How does a binder grip a surface where greasy side chains lie among charged ones, spread over helices and a strand whose backbone can take hydrogen bonds? That is the problem posed by this site on a RelE/ParE family toxin from a type II toxin-antitoxin system of Flavobacteriaceae. Every structure and outcome here is computed rather than measured.

The target is: MGFKVLMLREAVVELHVAECYFASKNLSREFLNDFARQLQFLKTTPYSFQVRYRGIRTLNFEQFNYSIHYKVDEEEVVIYRILNQRQNF

The starting binder, a 118-residue nanobody, is: QVQLVESGGGLVQPGGSLRLSCVDSRSKQSAYRWNWYRQAPGKERELVAALIMDIIEYYADSVKGRFTISRDNAKNTVYLQMRDLKPEDTAVYYCNLRWGPHGGSGPWGQGTQVTVSS

Computed backbone of the complex, before any changes:
Amino acid sequence: MGFKVLMLREAVVELHVAECYFASKNLSREFLNDFARQLQFLKTTPYSFQVRYRGIRTLNFEQFNYSIHYKVDEEEVVIYRILNQRQNF
Amino acid sequence: QVQLVESGGGLVQPGGSLRLSCVDSRSKQSAYRWNWYRQAPGKERELVAALIMDIIEYYADSVKGRFTISRDNAKNTVYLQMRDLKPEDTAVYYCNLRWGPHGGSGPWGQGTQVTVSS
Repeated sequence: MGFKVLMLREAVVELHVAECYFASKNLSREFLNDFARQLQFLKTTPYSFQVRYRGIRTLNFEQFNYSIHYKVDEEEVVIYRILNQRQNF
Repeated sequence: QVQLVESGGGLVQPGGSLRLSCVDSRSKQSAYRWNWYRQAPGKERELVAALIMDIIEYYADSVKGRFTISRDNAKNTVYLQMRDLKPEDTAVYYCNLRWGPHGGSGPWGQGTQVTVSS
């Protein structure tokens, strides 16, 4: 029940890099918990977040300066990027 | 010494289907991610599919739409359902809890052989 969530290779790499960075600061658990909270919104209400451009929506983390960039196509959410918010597209 | 045990491989004709299984014998820990890799003779090991946080699915372009990763919540088992198999899918398939660039990092189990042949 809800949306299927897929991730592109670039986003997989970016998530891994961010996790490793925060692991060095003993914050990886908190980072991943924040990510998990955002994933629940993507599964249930992915249309609730702002369209930025070209159909790409962004969803910010609560406690970290990161954003999930994604599109919705029917019942699928595709995560394109997971970027530090200081890196503009 | 962690032992992930792959099973479900076999010989199948083009267009056929197989479901691979990966069992974590430790059974007490929920892994952050599950990864399926494959390695054909003479080629580098490549990431084929991943399940991240039990929600997010990743697929390599070569298998997207044909392979499905899933997990049985009642068992510490992850599956790779393969449909519309092609000769280029012939490889030894491995599961691993670690992601890494360019084919992942060990340790690796024995894997399970998938052969797609007429």

Numbering runs sequentially along each chain rather than by an antibody scheme. Each round mutates the working design, the best so far.

How would you rate E57I with W99Y as a change to binding? Very harmful, most likely. Binder Glu57, in CDR2, pairs its backbone with target Val5 and Met7 and forms a salt bridge with Lys4, while binder Trp99, in CDR3, covers target Val12, Val13 and His16. The variant cannot be placed reliably, and either the lost charge or the smaller ring could be responsible.

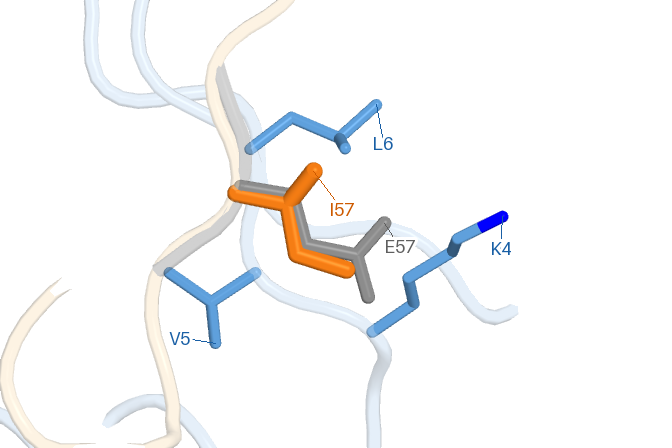
E57I is shown by target Lys4, Val5 and Leu6, with the old side chain gray, the new one orange and target residues blue. Dashes in these pictures mark polar contacts in a single prediction; only those that persist from model to model count as bonds in the text.

Does Y58L leave the target bound more firmly than the working design does? No, far less firmly, by prediction. The binder's CDR2 tyrosine lies against target Leu8, Arg9 and Val12, and leucine yields no convincing complex, suggesting that hydrophobicity alone cannot replace the ring.

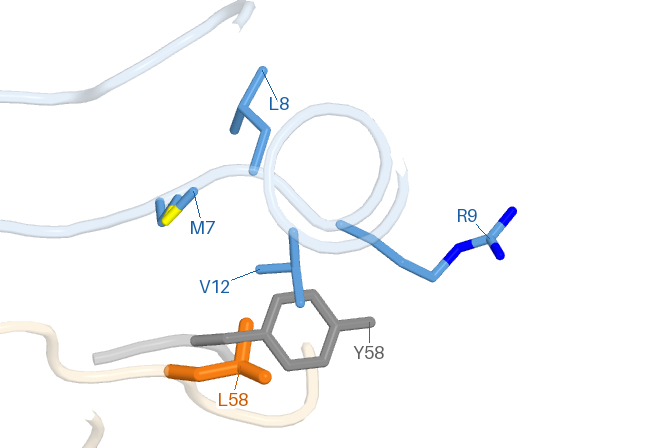
Y58L is shown with target Met7, Leu8, Arg9 and Val12.

Does M53P make a better or a worse binder? A far worse one, as modelled. Binder Met53, in CDR2, rests on a hydrophobic patch of target Leu32, Phe35, Ala36 and Leu39. Proline gives no trustworthy placement, perhaps because it lacks the reach or distorts the loop.

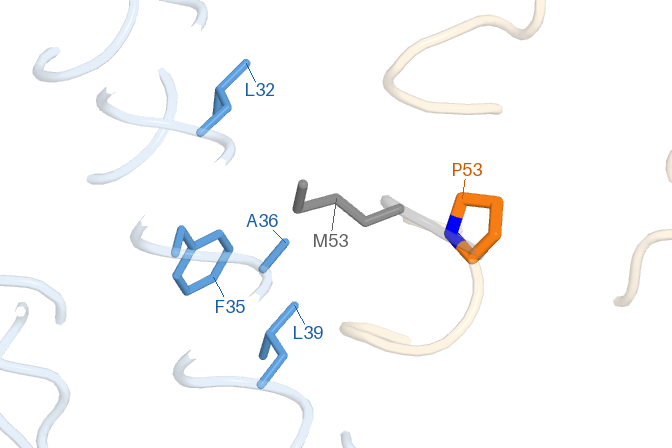
M53P is laid onto the earlier pose, by target Leu32, Phe35, Ala36 and Leu39.

True or false: with Y32F and I52L, the nanobody no longer binds as well. True, it is predicted to bind far less well. Binder Tyr32, in CDR1, leans on target Glu19 and Leu32, while binder Ile52, in CDR2, only grazes target Met7, Val12 and Leu15. Though conservative, the pair leaves no dependable complex, and the blame cannot be divided.

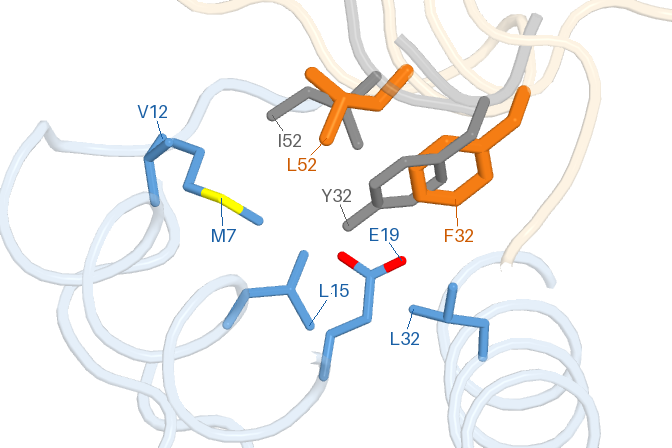
Y32F and I52L are shown with target Met7, Val12, Leu15, Glu19 and Leu32.

How would you rate Y32L on its own? Harmful, most likely. Leucine only brushes target Glu19 and Leu32, where the larger ring makes solid contact. A new salt bridge from binder Arg33 to target Glu19 apparently does not compensate.

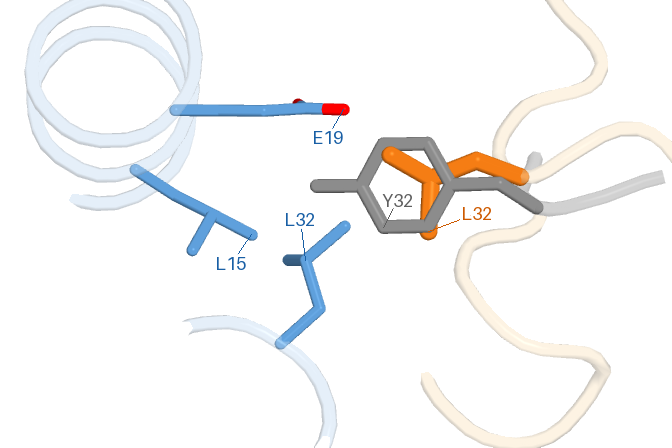
Y32L is shown with target Leu15, Glu19 and Leu32.

Is the target held more firmly with Y58E? No, the prediction is far less firmly. Glutamate could in principle pair with target Arg9, but no credible complex emerges. As with leucine, losing the broad ring against target Leu8, Arg9 and Val12 seems costly.

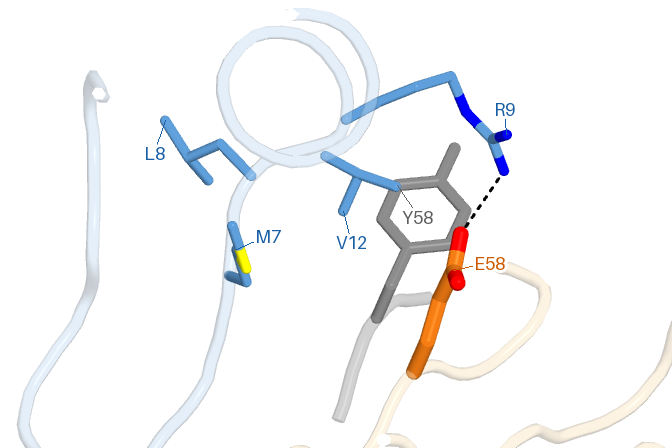
Y58E is shown with target Met7, Leu8, Arg9 and Val12.

Would you expect a better or a worse binder from R33M? Neither; predicted binding stays comparable. The binder's CDR1 arginine skims target Val12 and Leu15, and methionine skims only Val12, so little changes. The starting sequence remains the working design.

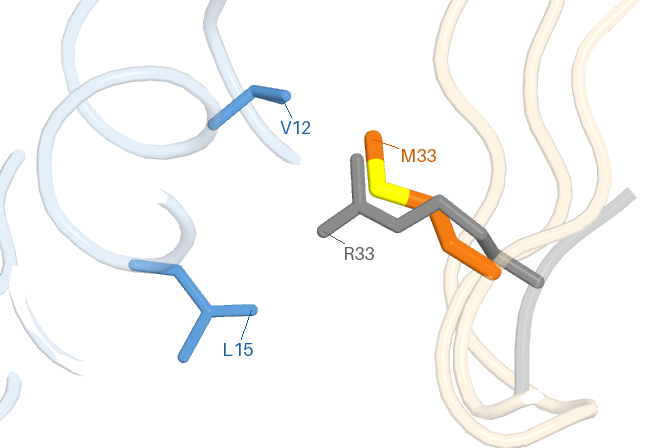
R33M is shown with target Val12 and Leu15.

True or false: R33I weakens binding. False; modelled binding improves, and the mutation is kept. Isoleucine settles against target Leu15, which arginine hardly reaches, and the binder shifts. Its Asn35 now hydrogen-bonds to target His16, and its Ile52 meets target Val12. In exchange, binder Tyr32, Ile56 and Glu57 let go of target Glu19, Phe35 and Lys4, respectively. A compact, branched side chain may allow a seating that long arginine and methionine do not.

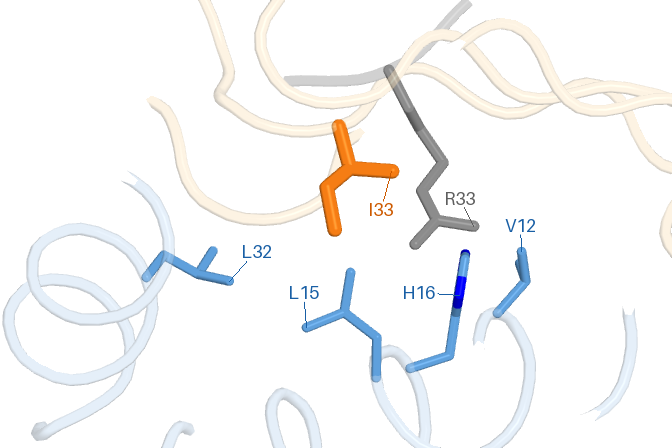
R33I is shown with target Val12, Leu15, His16 and Leu32.

What is your rating of I55K with R98I? Very harmful, most likely. Binder Ile55, in CDR2, contacts target Leu39 and Lys43, while binder Arg98, in CDR3, lies along target His16 and forms a salt bridge with Glu19. The variant has no reliable placement. Repulsion between lysines and loss of the bridge are both plausible causes.

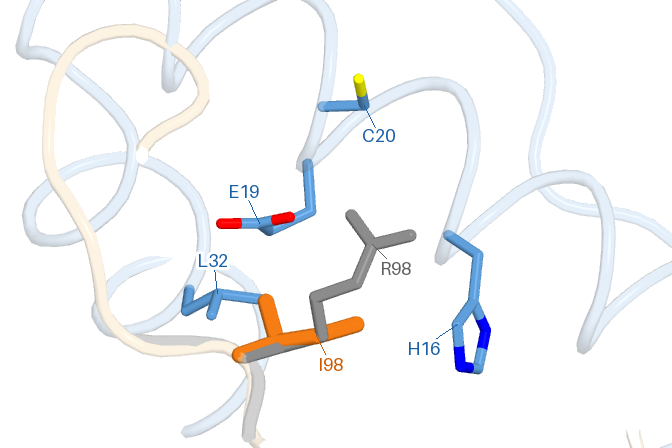
R98I is laid onto the earlier pose, by target His16, Glu19, Cys20 and Leu32.

Does G104D tighten the hold on the target? No, the computed hold is far weaker. The backbone of binder Gly104, in CDR3, hydrogen-bonds to target Glu19, whereas aspartate finds no lasting contact, possibly because the two acids repel. Binder Arg98 also leaves target His16, although binder Tyr32 gains target Arg29.

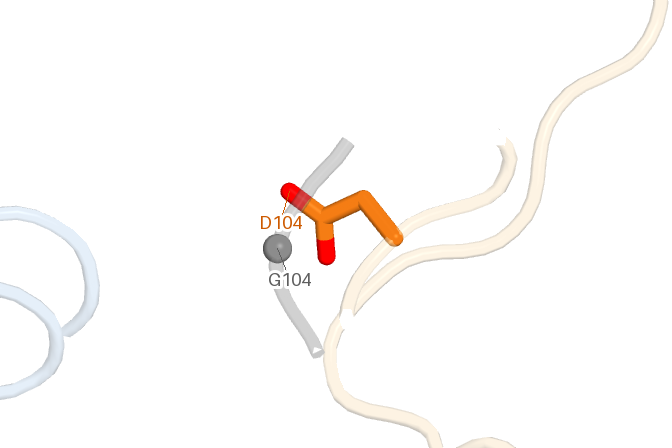
G104D is shown with the old binder laid onto the new pose.

Is the binder better or worse with N35K? Far worse, by prediction. Asn35, in the binder's CDR1, hydrogen-bonds to target His16, but lysine finds no steady partner. The binder shifts, and its Ile33 leaves target Leu15. Regained CDR2 contacts with target Lys4, Val5 and Phe35 do not rescue it, so the long, charged side chain may simply fit poorly.

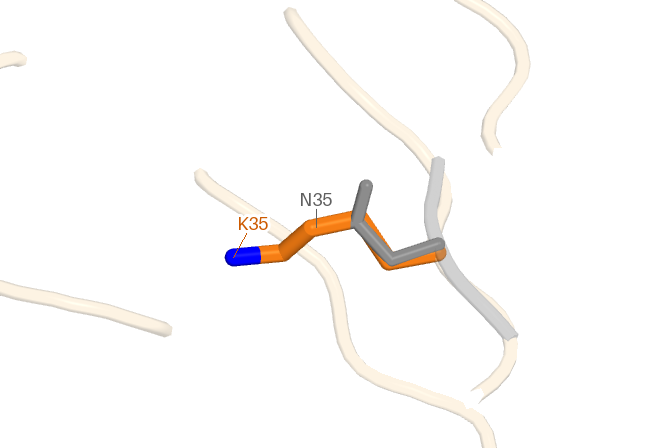
N35K is shown with the old binder laid onto the new pose.

True or false: with I56A, the nanobody binds less well than the working design. False; it is expected to bind better, and I56A joins R33I. In CDR2, alanine keeps isoleucine's contacts with target Met7 and Leu39 but gives up Val5. The binder shifts, its Glu57 regaining the backbone bond to target Val5 and the bridge to Lys4, and its Ile55 reaching target Gln40. Less bulk may ease backbone pairing, though binder Ile33 and Asn35 lose target Leu15 and His16.

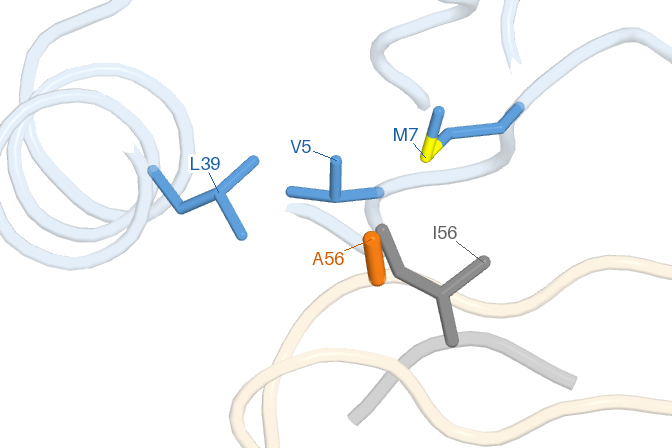
I56A is shown with target Val5, Met7 and Leu39.

How would you judge Y58I with P101Q? Very harmful, most likely. Isoleucine keeps target Val12 and adds Met7, but loses the tyrosine's contacts with Leu8 and Arg9. Binder Pro101, in CDR3, touches target Val13 and His16 and bonds through its backbone to Arg9, while glutamine holds nothing steadily. Either loss could explain the drop.

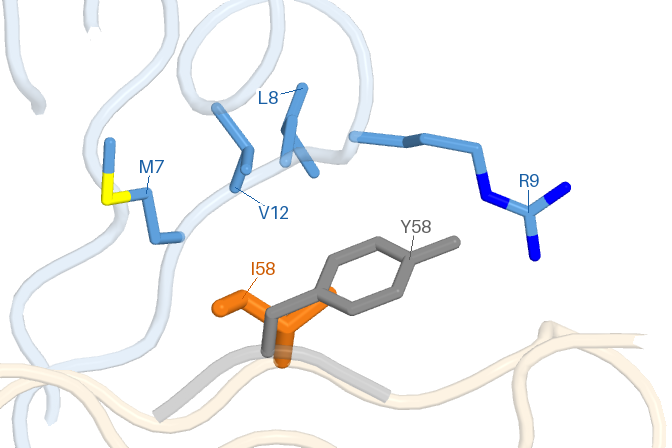
Y58I is shown with target Met7, Leu8, Arg9 and Val12.

Does P101G leave the target bound more firmly? No, about as firmly in the prediction, so proline stays. Glycine swaps proline's contacts for backbone hydrogen bonds to target Glu19 and Ser28. Binder Tyr32 gains target His16 and Glu19, but binder Met53 and Ile55 lose some helix contacts, and the changes appear to cancel.

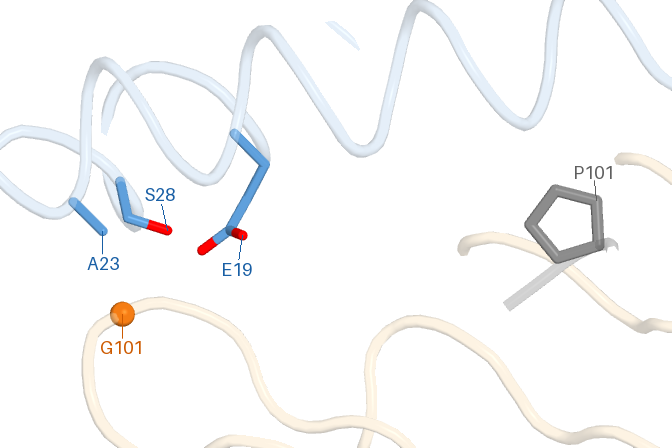
P101G is shown by target Glu19, Ala23 and Ser28, with the old binder laid onto the new pose.

Does I52L alone give a better or a worse binder? Neither; it is modelled as comparable and is not kept. The side chain trades target Phe35 for Met7, one hydrophobic neighbour for another.

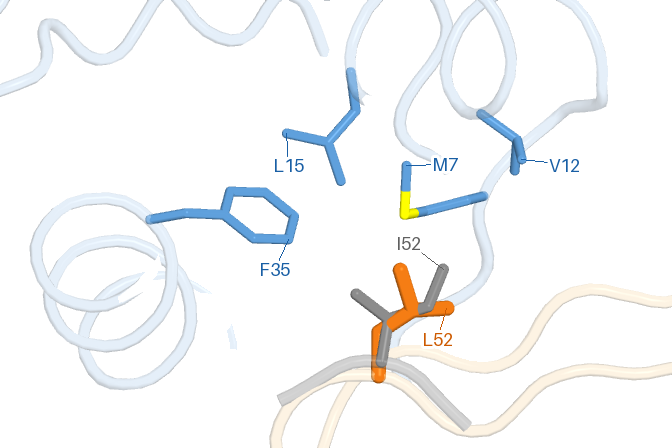
I52L is shown with target Met7, Val12, Leu15 and Phe35.

True or false: H102G costs the binder some grip. False; it is predicted to bind about as well, and histidine stays. This CDR3 residue only grazes target Arg9, so glycine, with no lasting contact, seems to forfeit little.

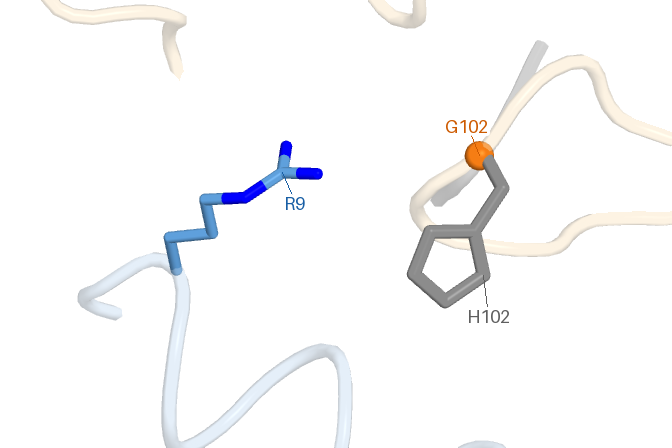
H102G is shown with target Arg9.

How would you rate I33Q with G100F? Beneficial, most likely, and both enter the working design. Binder Ile33 has no steady contact by now, and glutamine merely brushes target Val12. In CDR3, Gly100 skims target His16, whereas phenylalanine spreads across target Glu19, Ser28, Arg29 and Leu32. Binder Tyr32 gains target Leu15 and Glu19 and a hydrogen bond to His16, while binder Ile55, Glu57 and Trp99 lose target Lys43, Lys4 and Leu15, respectively. The ring offers a plausible explanation, but neither mutation is tested alone.

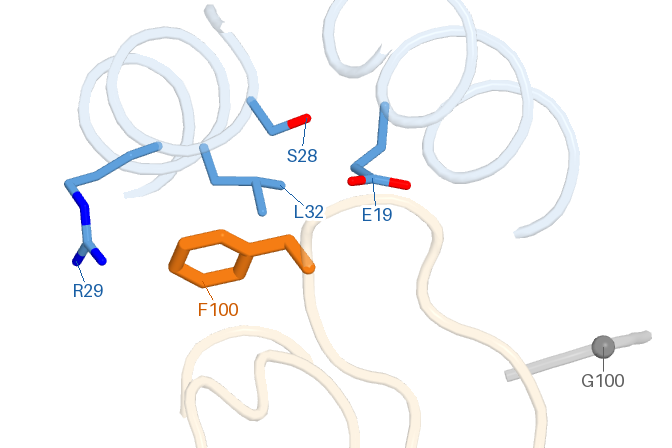
G100F is shown by target Glu19, Ser28, Arg29 and Leu32, with the old binder laid onto the new pose.

Is the target bound more firmly with Y32F and A56D? No, far less firmly as computed, with no dependable complex. Binder Tyr32 hydrogen-bonds to target His16, and phenylalanine lacks its hydroxyl. Aspartate puts a charge where binder Ala56 meets the target's hydrophobic Met7 and Leu39. Either change could do the damage.

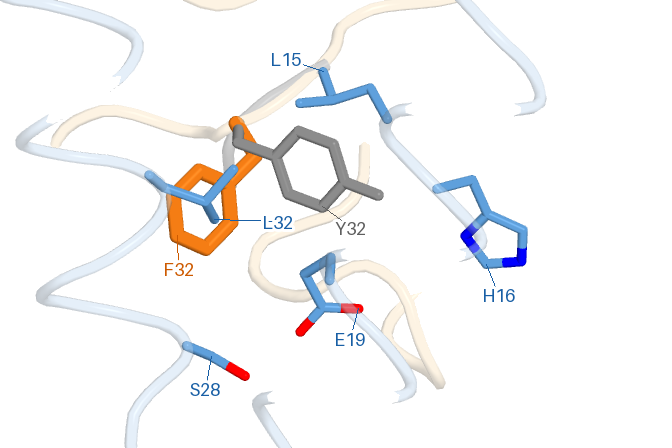
Y32F is laid onto the earlier pose, by target Leu15, His16, Glu19, Ser28 and Leu32.

Does M53L turn this into a better or a worse binder? Neither; predicted binding is comparable, and methionine stays. Leucine keeps target Phe35 and Leu39 and trades Leu32 for Ala36, while the hydrogen bond to target His16 passes from binder Tyr32 to Gln33. Unlike proline, leucine seems to cover this patch adequately.

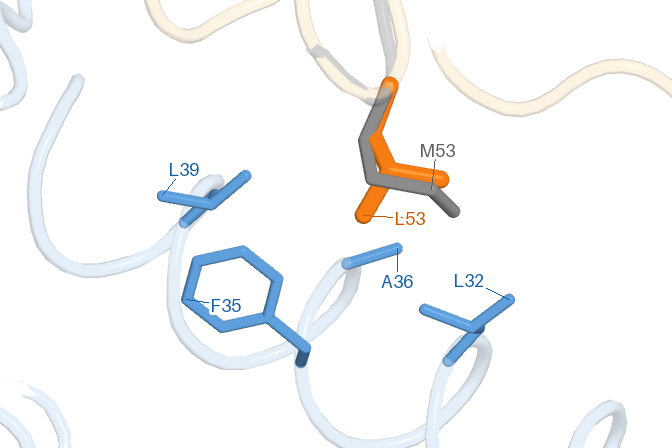
M53L is shown with target Leu32, Phe35, Ala36 and Leu39.

The best design overall comes from round 17 and carries R33Q, I56A and G100F relative to the start. It is predicted to bind far better than the starting nanobody, with a confidently modelled interface.

Its sequence is: QVQLVESGGGLVQPGGSLRLSCVDSRSKQSAYQWNWYRQAPGKERELVAALIMDIAEYYADSVKGRFTISRDNAKNTVYLQMRDLKPEDTAVYYCNLRWFPHGGSGPWGQGTQVTVSS

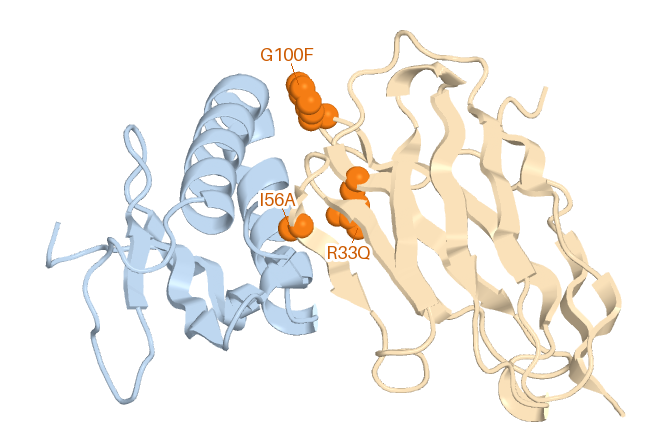
The final complex is shown with the target pale blue, the binder pale orange and side chains that differ from the start as orange spheres.

What does this target want from a binder? Along its strand, the predictions favor backbone pairing between binder Glu57 and target Val5 and Met7, while the salt bridge to Lys4 appears dispensable. They favor a small nonpolar residue at binder position 56 and tyrosine at 58, with Tyr59 against target Leu6. The hydrophobic patch around target Phe35 and Leu39 suits methionine or leucine at binder position 53, flanked by isoleucine or leucine at 52 and by Ile55.

On the helices, the predictions favor binder Tyr32 and Arg98 hydrogen-bonding to target His16, and binder Phe100, introduced together with Gln33, lying over target Glu19 and Leu32. They argue against proline at binder position 53, leucine at 32, nonaromatic replacements at 58, lysine at 35 and aspartate at 104. Charges at 55 and 56 also look risky, though each is tested only alongside another mutation.